Side-chain swaps in a minibinder against phosphoglycerate mutase

The target is a bacterial 2,3-diphosphoglycerate-dependent phosphoglycerate mutase: MSTVSLTPLTVTRWWLIRHAPVQNPDNVICGASDREADTGNRAAAAALAAGLPADALWLTSPLRRSRQTAQALWSRNPRLAGTAVVEPALAEQDFGGWEGISHDTAAARDAEAAARFWRNPARHAPPDGESFATVMERTAAALRRLTDLHAGRDVVAVIHAGSIRGALALALDLTPEAALRLRIDPWSLTRIDHYHTGTGSWSVGGVNQQVGTF

The starting binder has 91 residues: DDDEDDKKEIKKARKVLKMMIEIAENFSDFDVFDDDDDDSLLKQLKEFLKFLERMEKNGRFKGIKKAAKRFKKIFRKFIKIARAAFGFRRD

In silico complex, binder last:
């Protein structure tokens, strides 16, 4: 009796989670500043954790809010990994001199700098910060590398709106301007898959899903 | 209390208004009206620029503090629209 074994298509499955809301009563720009997450929405944490793959690799950014959100998810589903690798390239956009102040305050301090930024917020950087286009470039490079390194795995990444927009831009070949328009809410799930055929291809399974609240 | 300080402040405000007008002209996302305004944001920006140009041309800086408050208000409105249009909500 002979059997024909077909090698299955290798698919790397990304589960991109935007961290829980930041404790930000003054509505300031957070960016790369290391503010804490508010993980008190236990219903959102439980609903999201219930749908995550048990044998996935976990990534976080270096920022506390990413790690705190991952810990909240693990506490709701003990079958999850309980540990993560820190990936610095998936950190949020660095807003430089604007971190810790509101957009209104930044504009009041230097109206010309604010106007220059808003002329193209996807490509222009805040003073001493980085542009969203730069976030896209470093996110794309990181996703390509990590996708090849972890081919065939489920990868859960608890990260930021900017880096999730960057991931979607890679998958859909978006410009920075188009990608910046994507709405990515806290606790949301975004699904992209990489098919390891030829030069590779991406598919988007969902964007900004509010798991458990359809 | 120097006319040179007032002239410098008007020049700064005019420069920023010209940038805001350029932005509003190049992106349809700014083609919106306030709930209670008959005039678009673009029209309001252009009219305010003309007002500042008259102040500078005539050398009469009476009301410059009121103009500064108006500039703050219109710029805040512009920032609100820009954040919504470019996805910079409560991120």

The site centres on a largely helical stretch of the target, from His103 to Arg119, where alanines and Trp118 offer a nonpolar surface bordered by Asp104, Glu112 and Arg119. The binder lays helices 1 and 3 against it, while its C-terminal loop reaches toward the target's Pro121, Arg165 and Leu180. All effects on binding described here, like the structures themselves, come from a structure prediction model and were not measured at the bench.

Each variant is made from the best design so far, the parent, and compared with it. Swaps are always in the binder, and residues numbered above 91 are always the target's.

1. Glu22 to Trp in helix 1 comes with Phe71 to Val in helix 3. The glutamate forms a salt bridge with Arg119, and the phenylalanine rests on Ala111. The variant ranks far worse. The model cannot place it reliably on the target, so there are no new contacts to interpret, and either swap could be responsible.

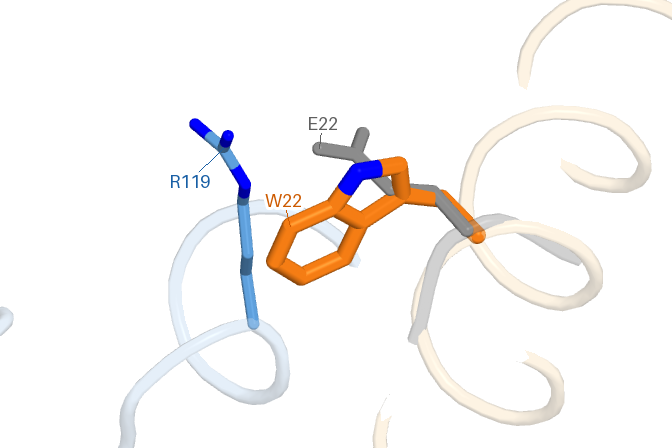
Glu22 to Trp near Arg119, with the variant laid onto the parent's pose; old side chains are gray, new ones orange and target residues blue. Here and below, any dashes link polar atoms that lie close in one sampled model; the text follows the consensus of the predictions, so the two can differ.

2. Phe86 to Trp enlarges a helix 3 ring that lies against Trp118 and Pro121. Predicted affinity rises, and this becomes the parent. The tryptophan keeps Pro121 and trades Trp118 for Glu177, while the binder's Ile23 loses Trp118 and its Phe88 loses Phe95. The longer reach of the indole probably outweighs those losses.

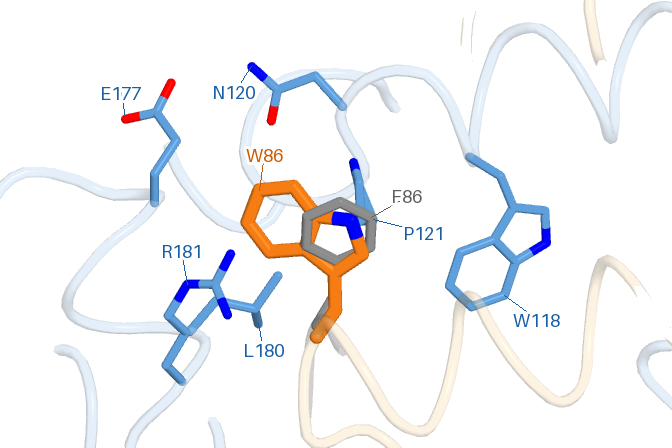
Phe86 to Trp among the target's Trp118, Pro121, Glu177 and Arg181.

3. Arg76 to Phe in helix 3 and Asp91 to Ile at the C terminus replace charged residues. Arg76 pairs with Asp104, and Asp91 with the target's Arg18 and Arg165. The variant scores below the parent. Phe76 lies on Asp104 and Ala108, Ile91 finds no stable partner, and the binder's Phe75 leaves Ala114 and Ala115. The new packing apparently fails to repay the lost salt bridges.

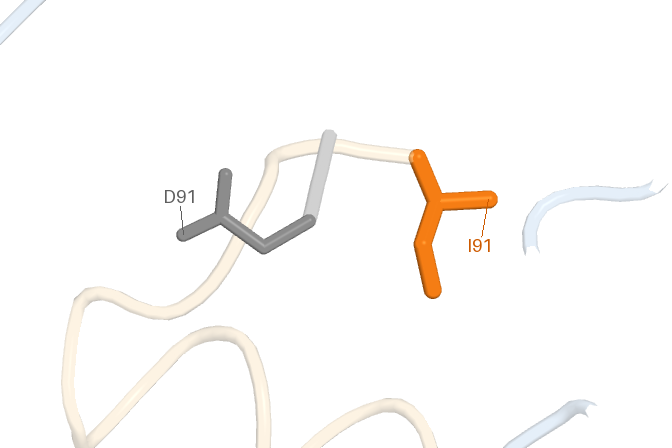
Asp91 to Ile, with the parent laid onto the new pose and no target residue near enough to draw.

4. Arg76 to Phe now comes alone, again replacing the partner of Asp104. It is predicted to bind more weakly. The ring still touches Asp104 but cannot complement its charge, which suggests that the salt bridge is useful in this parent.

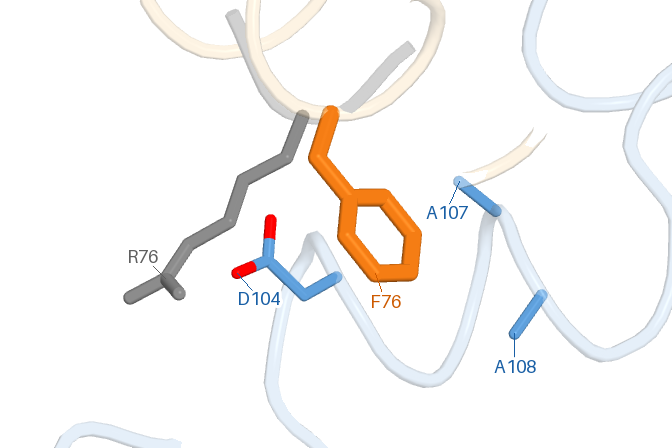
Arg76 to Phe beside the target's Asp104, Ala107 and Ala108.

5. Ile79 to Tyr changes a helix 3 residue that sits against Trp118. Predicted affinity falls. The tyrosine keeps Trp118, reaches Ala107 and Ala114, and hydrogen-bonds to the backbone of Ala115. However, the binder's Phe71 comes off Ala111 and its Phe75 off Ala114 and Ala115, so the large ring may be gaining its contacts by displacing its neighbours.

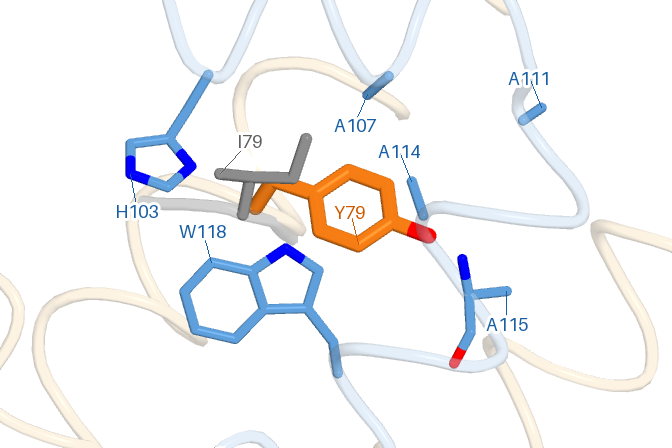
Ile79 to Tyr with the target's Ala107, Ala114, Ala115 and Trp118.

6. Phe27 to Glu, Arg90 to Asp and Asp91 to Tyr all fall in loops. Phe27 grazes Arg181, Arg90 sits near the similarly charged Arg183, and Asp91 bridges to the target's Arg18 and Arg165. Predicted affinity is essentially unchanged, and the parent stays. Asp90 takes over those salt bridges, Tyr91 meets Phe95 and makes a backbone hydrogen bond with His103, and Glu27 has no lasting contact. Shifting the acid along by one residue may simply preserve what the tail already does.

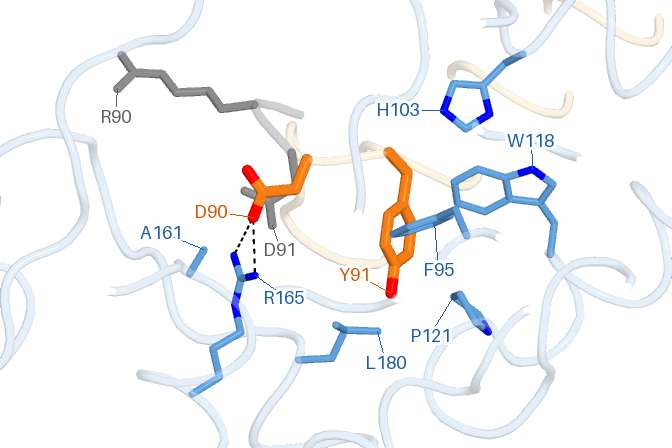
Asp91 to Tyr and Arg90 to Asp near Phe95, His103 and Arg165, with the parent laid onto the new pose.

7. Phe27 to Trp, Trp86 to Glu and Phe88 to Tyr come together. Phe27 brushes Arg181, Trp86 covers Pro121 and Glu177, and the loop residue Phe88 nestles against Trp118, Pro121 and Leu180. The variant ranks worse. Trp27 has no steady partner and Tyr88 adds Phe95, while Glu86 keeps only Pro121 and the binder's Ala85 loses its backbone hydrogen bond to Arg181. Replacing an indole with an acid near Glu177 is a plausible cause, though it is not isolated.

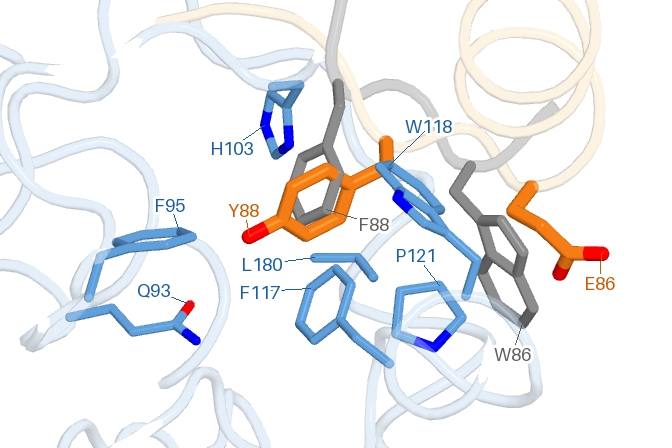
Phe88 to Tyr and Trp86 to Glu with the target's Phe95, Trp118, Pro121 and Leu180.

8. Phe75 to Leu trims a helix 3 side chain that spreads over Ala107, Ala111, Ala114 and Ala115. The swap is expected to enhance affinity and is carried forward. Leucine touches only Ala107 and Ala111, but the binder's Ile79 now reaches Ala107 and its Trp86 reaches Arg181. A smaller residue probably lets the helix settle more comfortably on the alanine patch.

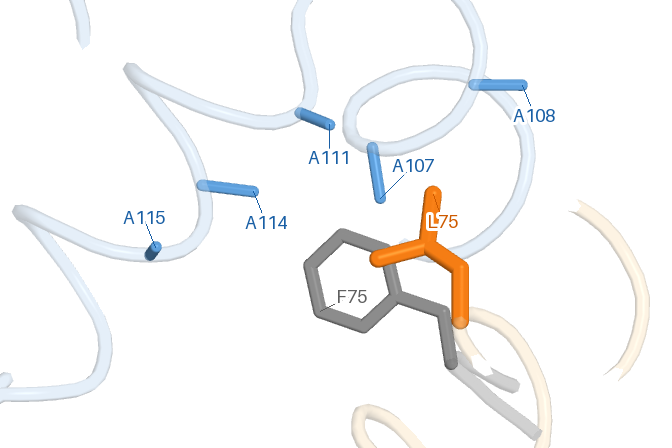
Phe75 to Leu over the target's Ala107, Ala111, Ala114 and Ala115.

9. Ile23 to Glu in helix 1 is paired with Phe88 to Tyr. Ile23 leans on Arg119, and Phe88 on Trp118 and Leu180. Predicted affinity falls sharply. Glu23 stays against Arg119 without forming a salt bridge, Tyr88 adds Phe95, and the binder's Ile79 loses Ala107. An unpaired carboxylate partly shielded from water could be costly, although the pair of swaps leaves the cause open.

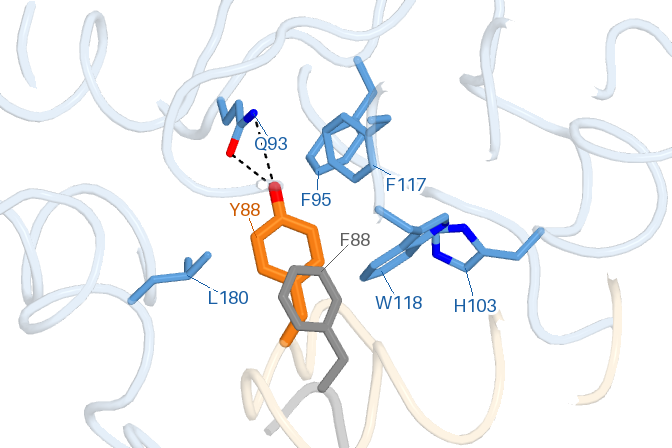
Phe88 to Tyr among the target's Phe95, Phe117, Trp118 and Leu180.

10. Asn26 to Asp in helix 1 accompanies Arg76 to Phe. Asn26 has no consistent contact, and in this parent Arg76 touches Asp104 without a salt bridge. The variant is predicted to bind more tightly and becomes the parent. Asp26 takes over the Arg119 salt bridge from the binder's Glu22, and Phe76 covers Asp104 and Ala108. Since Phe76 alone was unfavourable earlier, Asp26 may supply the gain, or the ring may cost less now that there is no bridge to lose.

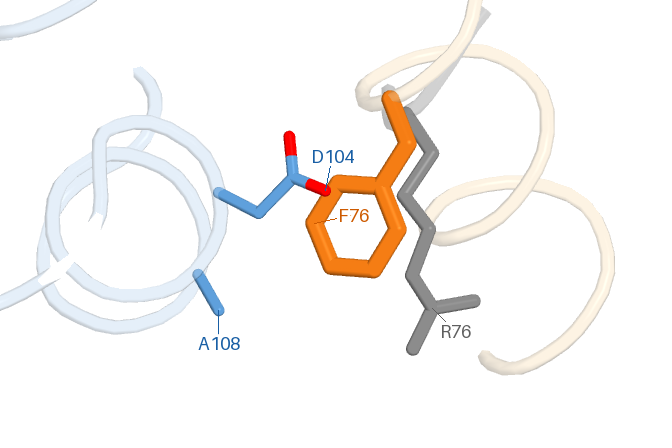
Arg76 to Phe next to the target's Asp104 and Ala108.

11. Ile23 to Asp and Phe71 to Lys put charges where nonpolar residues meet Arg119 and Ala111, respectively. The variant scores far below the parent. Asp23 pairs with Arg119 and Lys71 with Glu112, but the binder shifts, so that its Lys15 loses Glu112 and its Val16 loses Ala111. The new salt bridges seem to come at the expense of how helix 1 sits.

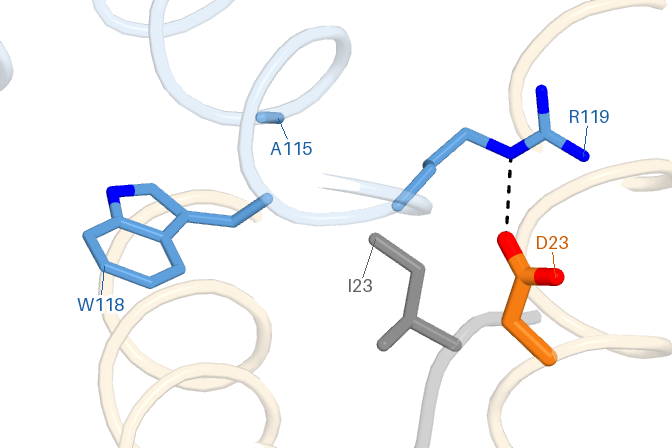
Ile23 to Asp with the target's Ala115, Trp118 and Arg119.

12. Phe78 to Tyr adds a hydroxyl to a helix 3 ring that only skims Trp118. It is predicted to bind much more weakly. The tyrosine makes glancing contact with Ala115 and Trp118, and the binder's Asp26 loses its bridge to Arg119. These modest changes do not fully explain so large a drop.

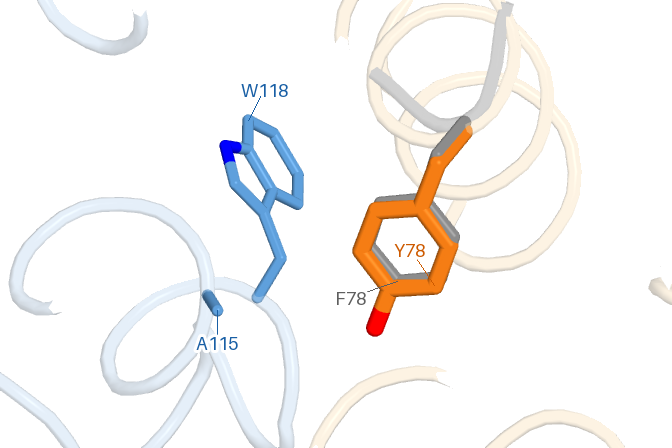
Phe78 to Tyr near the target's Ala115 and Trp118.

13. Ile23 to Asp is combined with Ala85 to Leu in helix 3 and Arg90 to Lys in the tail. Ile23 lies against Arg119, Ala85 has a backbone hydrogen bond to Arg181, and Arg90 has no settled partner. The variant ranks far worse. Asp23 and the binder's Glu22 both pair with Arg119, Leu85 keeps the backbone bond, and Lys90 touches the target's Asn27. The contacts show no obvious penalty, but an acid at position 23 is a feature shared with variants 9 and 11.

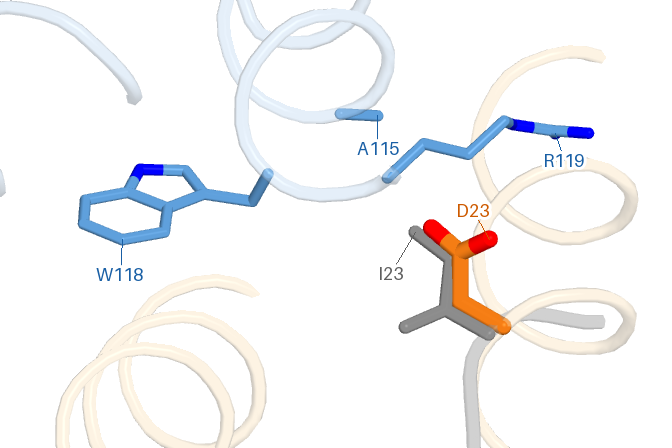
Ile23 to Asp beside the target's Ala115, Trp118 and Arg119.

14. Met19 to Leu, Phe27 to Leu and Phe76 to Val each shorten a nonpolar side chain. Met19 in helix 1 spans Glu112, Ala115 and Arg116, Phe27 grazes Arg119, and Phe76 covers Asp104 and Ala108. The set is expected to reduce affinity. Leu19 loses Glu112, Leu27 has no stable contact, and Val76 loses Ala108. Despite some gains elsewhere, the shorter residues probably cover the target helix less well.

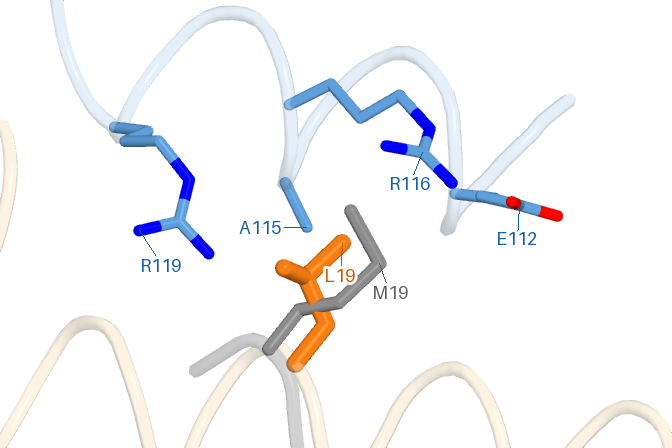
Met19 to Leu along the target's Glu112, Ala115, Arg116 and Arg119.

15. Glu22 to Gln comes with Leu75 to Phe and Phe88 to Trp. Glu22 now just reaches Arg119, Leu75 sits on Ala107 and Ala111, and Phe88 on Trp118 and Leu180. Predicted affinity falls steeply. Gln22 drifts out of contact, Phe75 meets the same alanines, and Trp88 extends to Phe95 and His103. The binder's Ile79 loses Ala107, so undoing variant 8 may contribute, but the other swaps cannot be cleared.

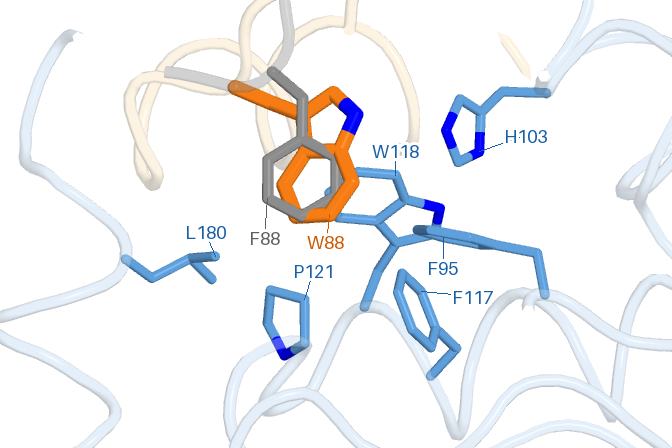
Phe88 to Trp among the target's Phe95, His103, Trp118 and Leu180.

16. Ile23 to Thr, Phe88 to Tyr and Arg90 to Asp are made together. Ile23 touches Arg119, Phe88 touches Trp118 and Leu180, and Arg90 has no regular partner. The variant scores above the parent and replaces it. Thr23 stays on Arg119, Tyr88 adds Phe117 and Pro121, and Asp90 hydrogen-bonds to His103. The binder's Glu22 engages Arg119 through a salt bridge and a backbone hydrogen bond, though helix 3 sheds some packing. A small neutral residue at 23 may help helix 1 close around Arg119, but no single swap can take the credit.

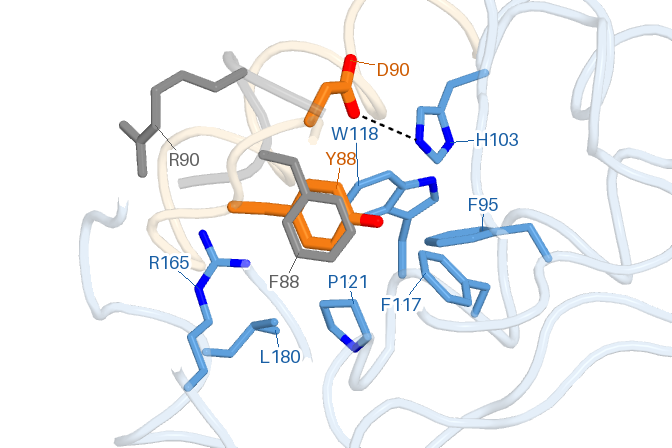
Phe88 to Tyr and Arg90 to Asp with the target's His103, Phe117, Trp118 and Pro121.

17. Ile79 to Val removes a carbon from a helix 3 residue resting on Trp118. The variant ranks about level with the parent, which is retained. Valine still reaches Trp118, while the binder's Arg83 regains His103 and its Glu22 loses the Arg119 salt bridge. Either branched side chain appears sufficient here.

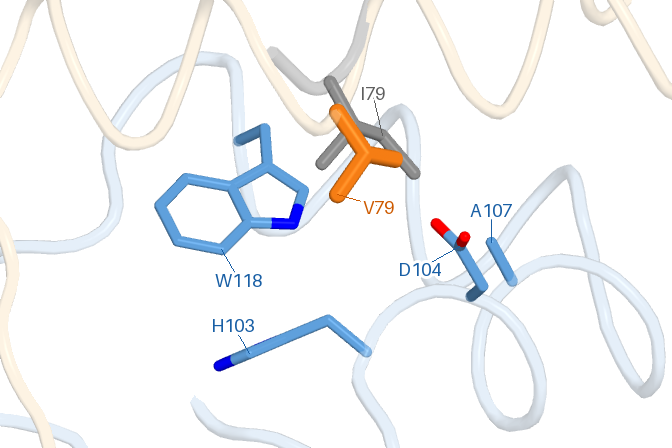
Ile79 to Val near the target's His103, Ala107 and Trp118.

18. Met19 to Val is paired with Asp91 to Ile. Met19 lies across Glu112, Ala115 and Arg116, and Asp91 makes a backbone hydrogen bond with the target's Arg18. The variant is predicted to bind more weakly. Val19 keeps Ala115 and picks up Arg119 but loses Glu112 and Arg116, while Ile91 moves onto Phe95 and His103. Losing either the methionine's reach or the tail's polar contact could account for this.

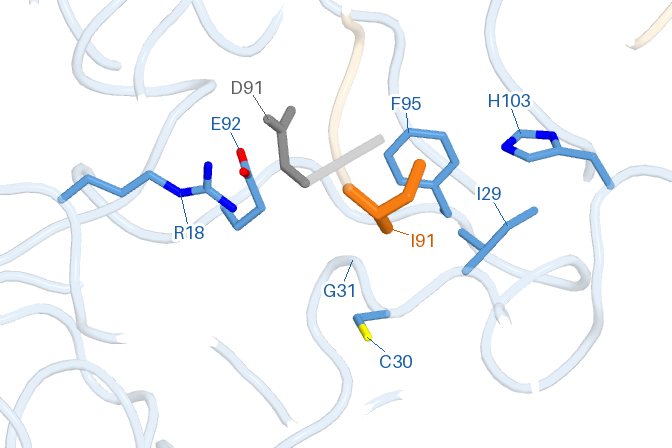
Asp91 to Ile with the target's Arg18, Phe95 and His103.

The best design is variant 16, which ranks far better than the start and has a confidently predicted interface. It carries Ile23 to Thr, Asn26 to Asp, Phe75 to Leu, Arg76 to Phe, Phe86 to Trp, Phe88 to Tyr and Arg90 to Asp.

Its sequence is: DDDEDDKKEIKKARKVLKMMIETAEDFSDFDVFDDDDDDSLLKQLKEFLKFLERMEKNGRFKGIKKAAKRFKKILFKFIKIARAAWGYRDD

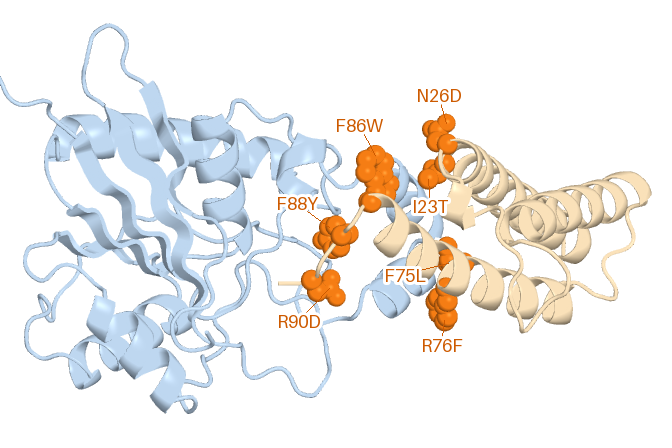
The final complex, with the target pale blue, the binder pale orange and side chains that differ from the start as orange spheres.

The predictions favor a binder whose helix 3 fits the target's alanine patch and Trp118 without crowding them. That means leucine at 75, isoleucine or valine at 79, and phenylalanine retained at 71 and 78. Extra bulk suits position 86, where tryptophan stretches from Pro121 to Glu177. Leu75 and Trp86 are the best-supported choices, since each improves the prediction on its own.

On helix 1, the favored arrangement has Lys15 paired with Glu112, a long methionine at 19, and acids at 22 and 26 meeting Arg119 around a neutral residue at 23. In the tail, it has an aromatic at 88 against Trp118 and Leu180, followed by acidic residues at the end. Thr23, Asp26, Phe76, Tyr88 and Asp90 all enter in combinations, so their individual worth is uncertain.

The predictions argue directly against tyrosine at 78 or 79. From combined swaps, they also discourage an acid at 23 or 86, a shorter residue at 19, and the replacement of Phe71. An added salt bridge or a larger ring is not expected to help if it unseats the packing along the target helix.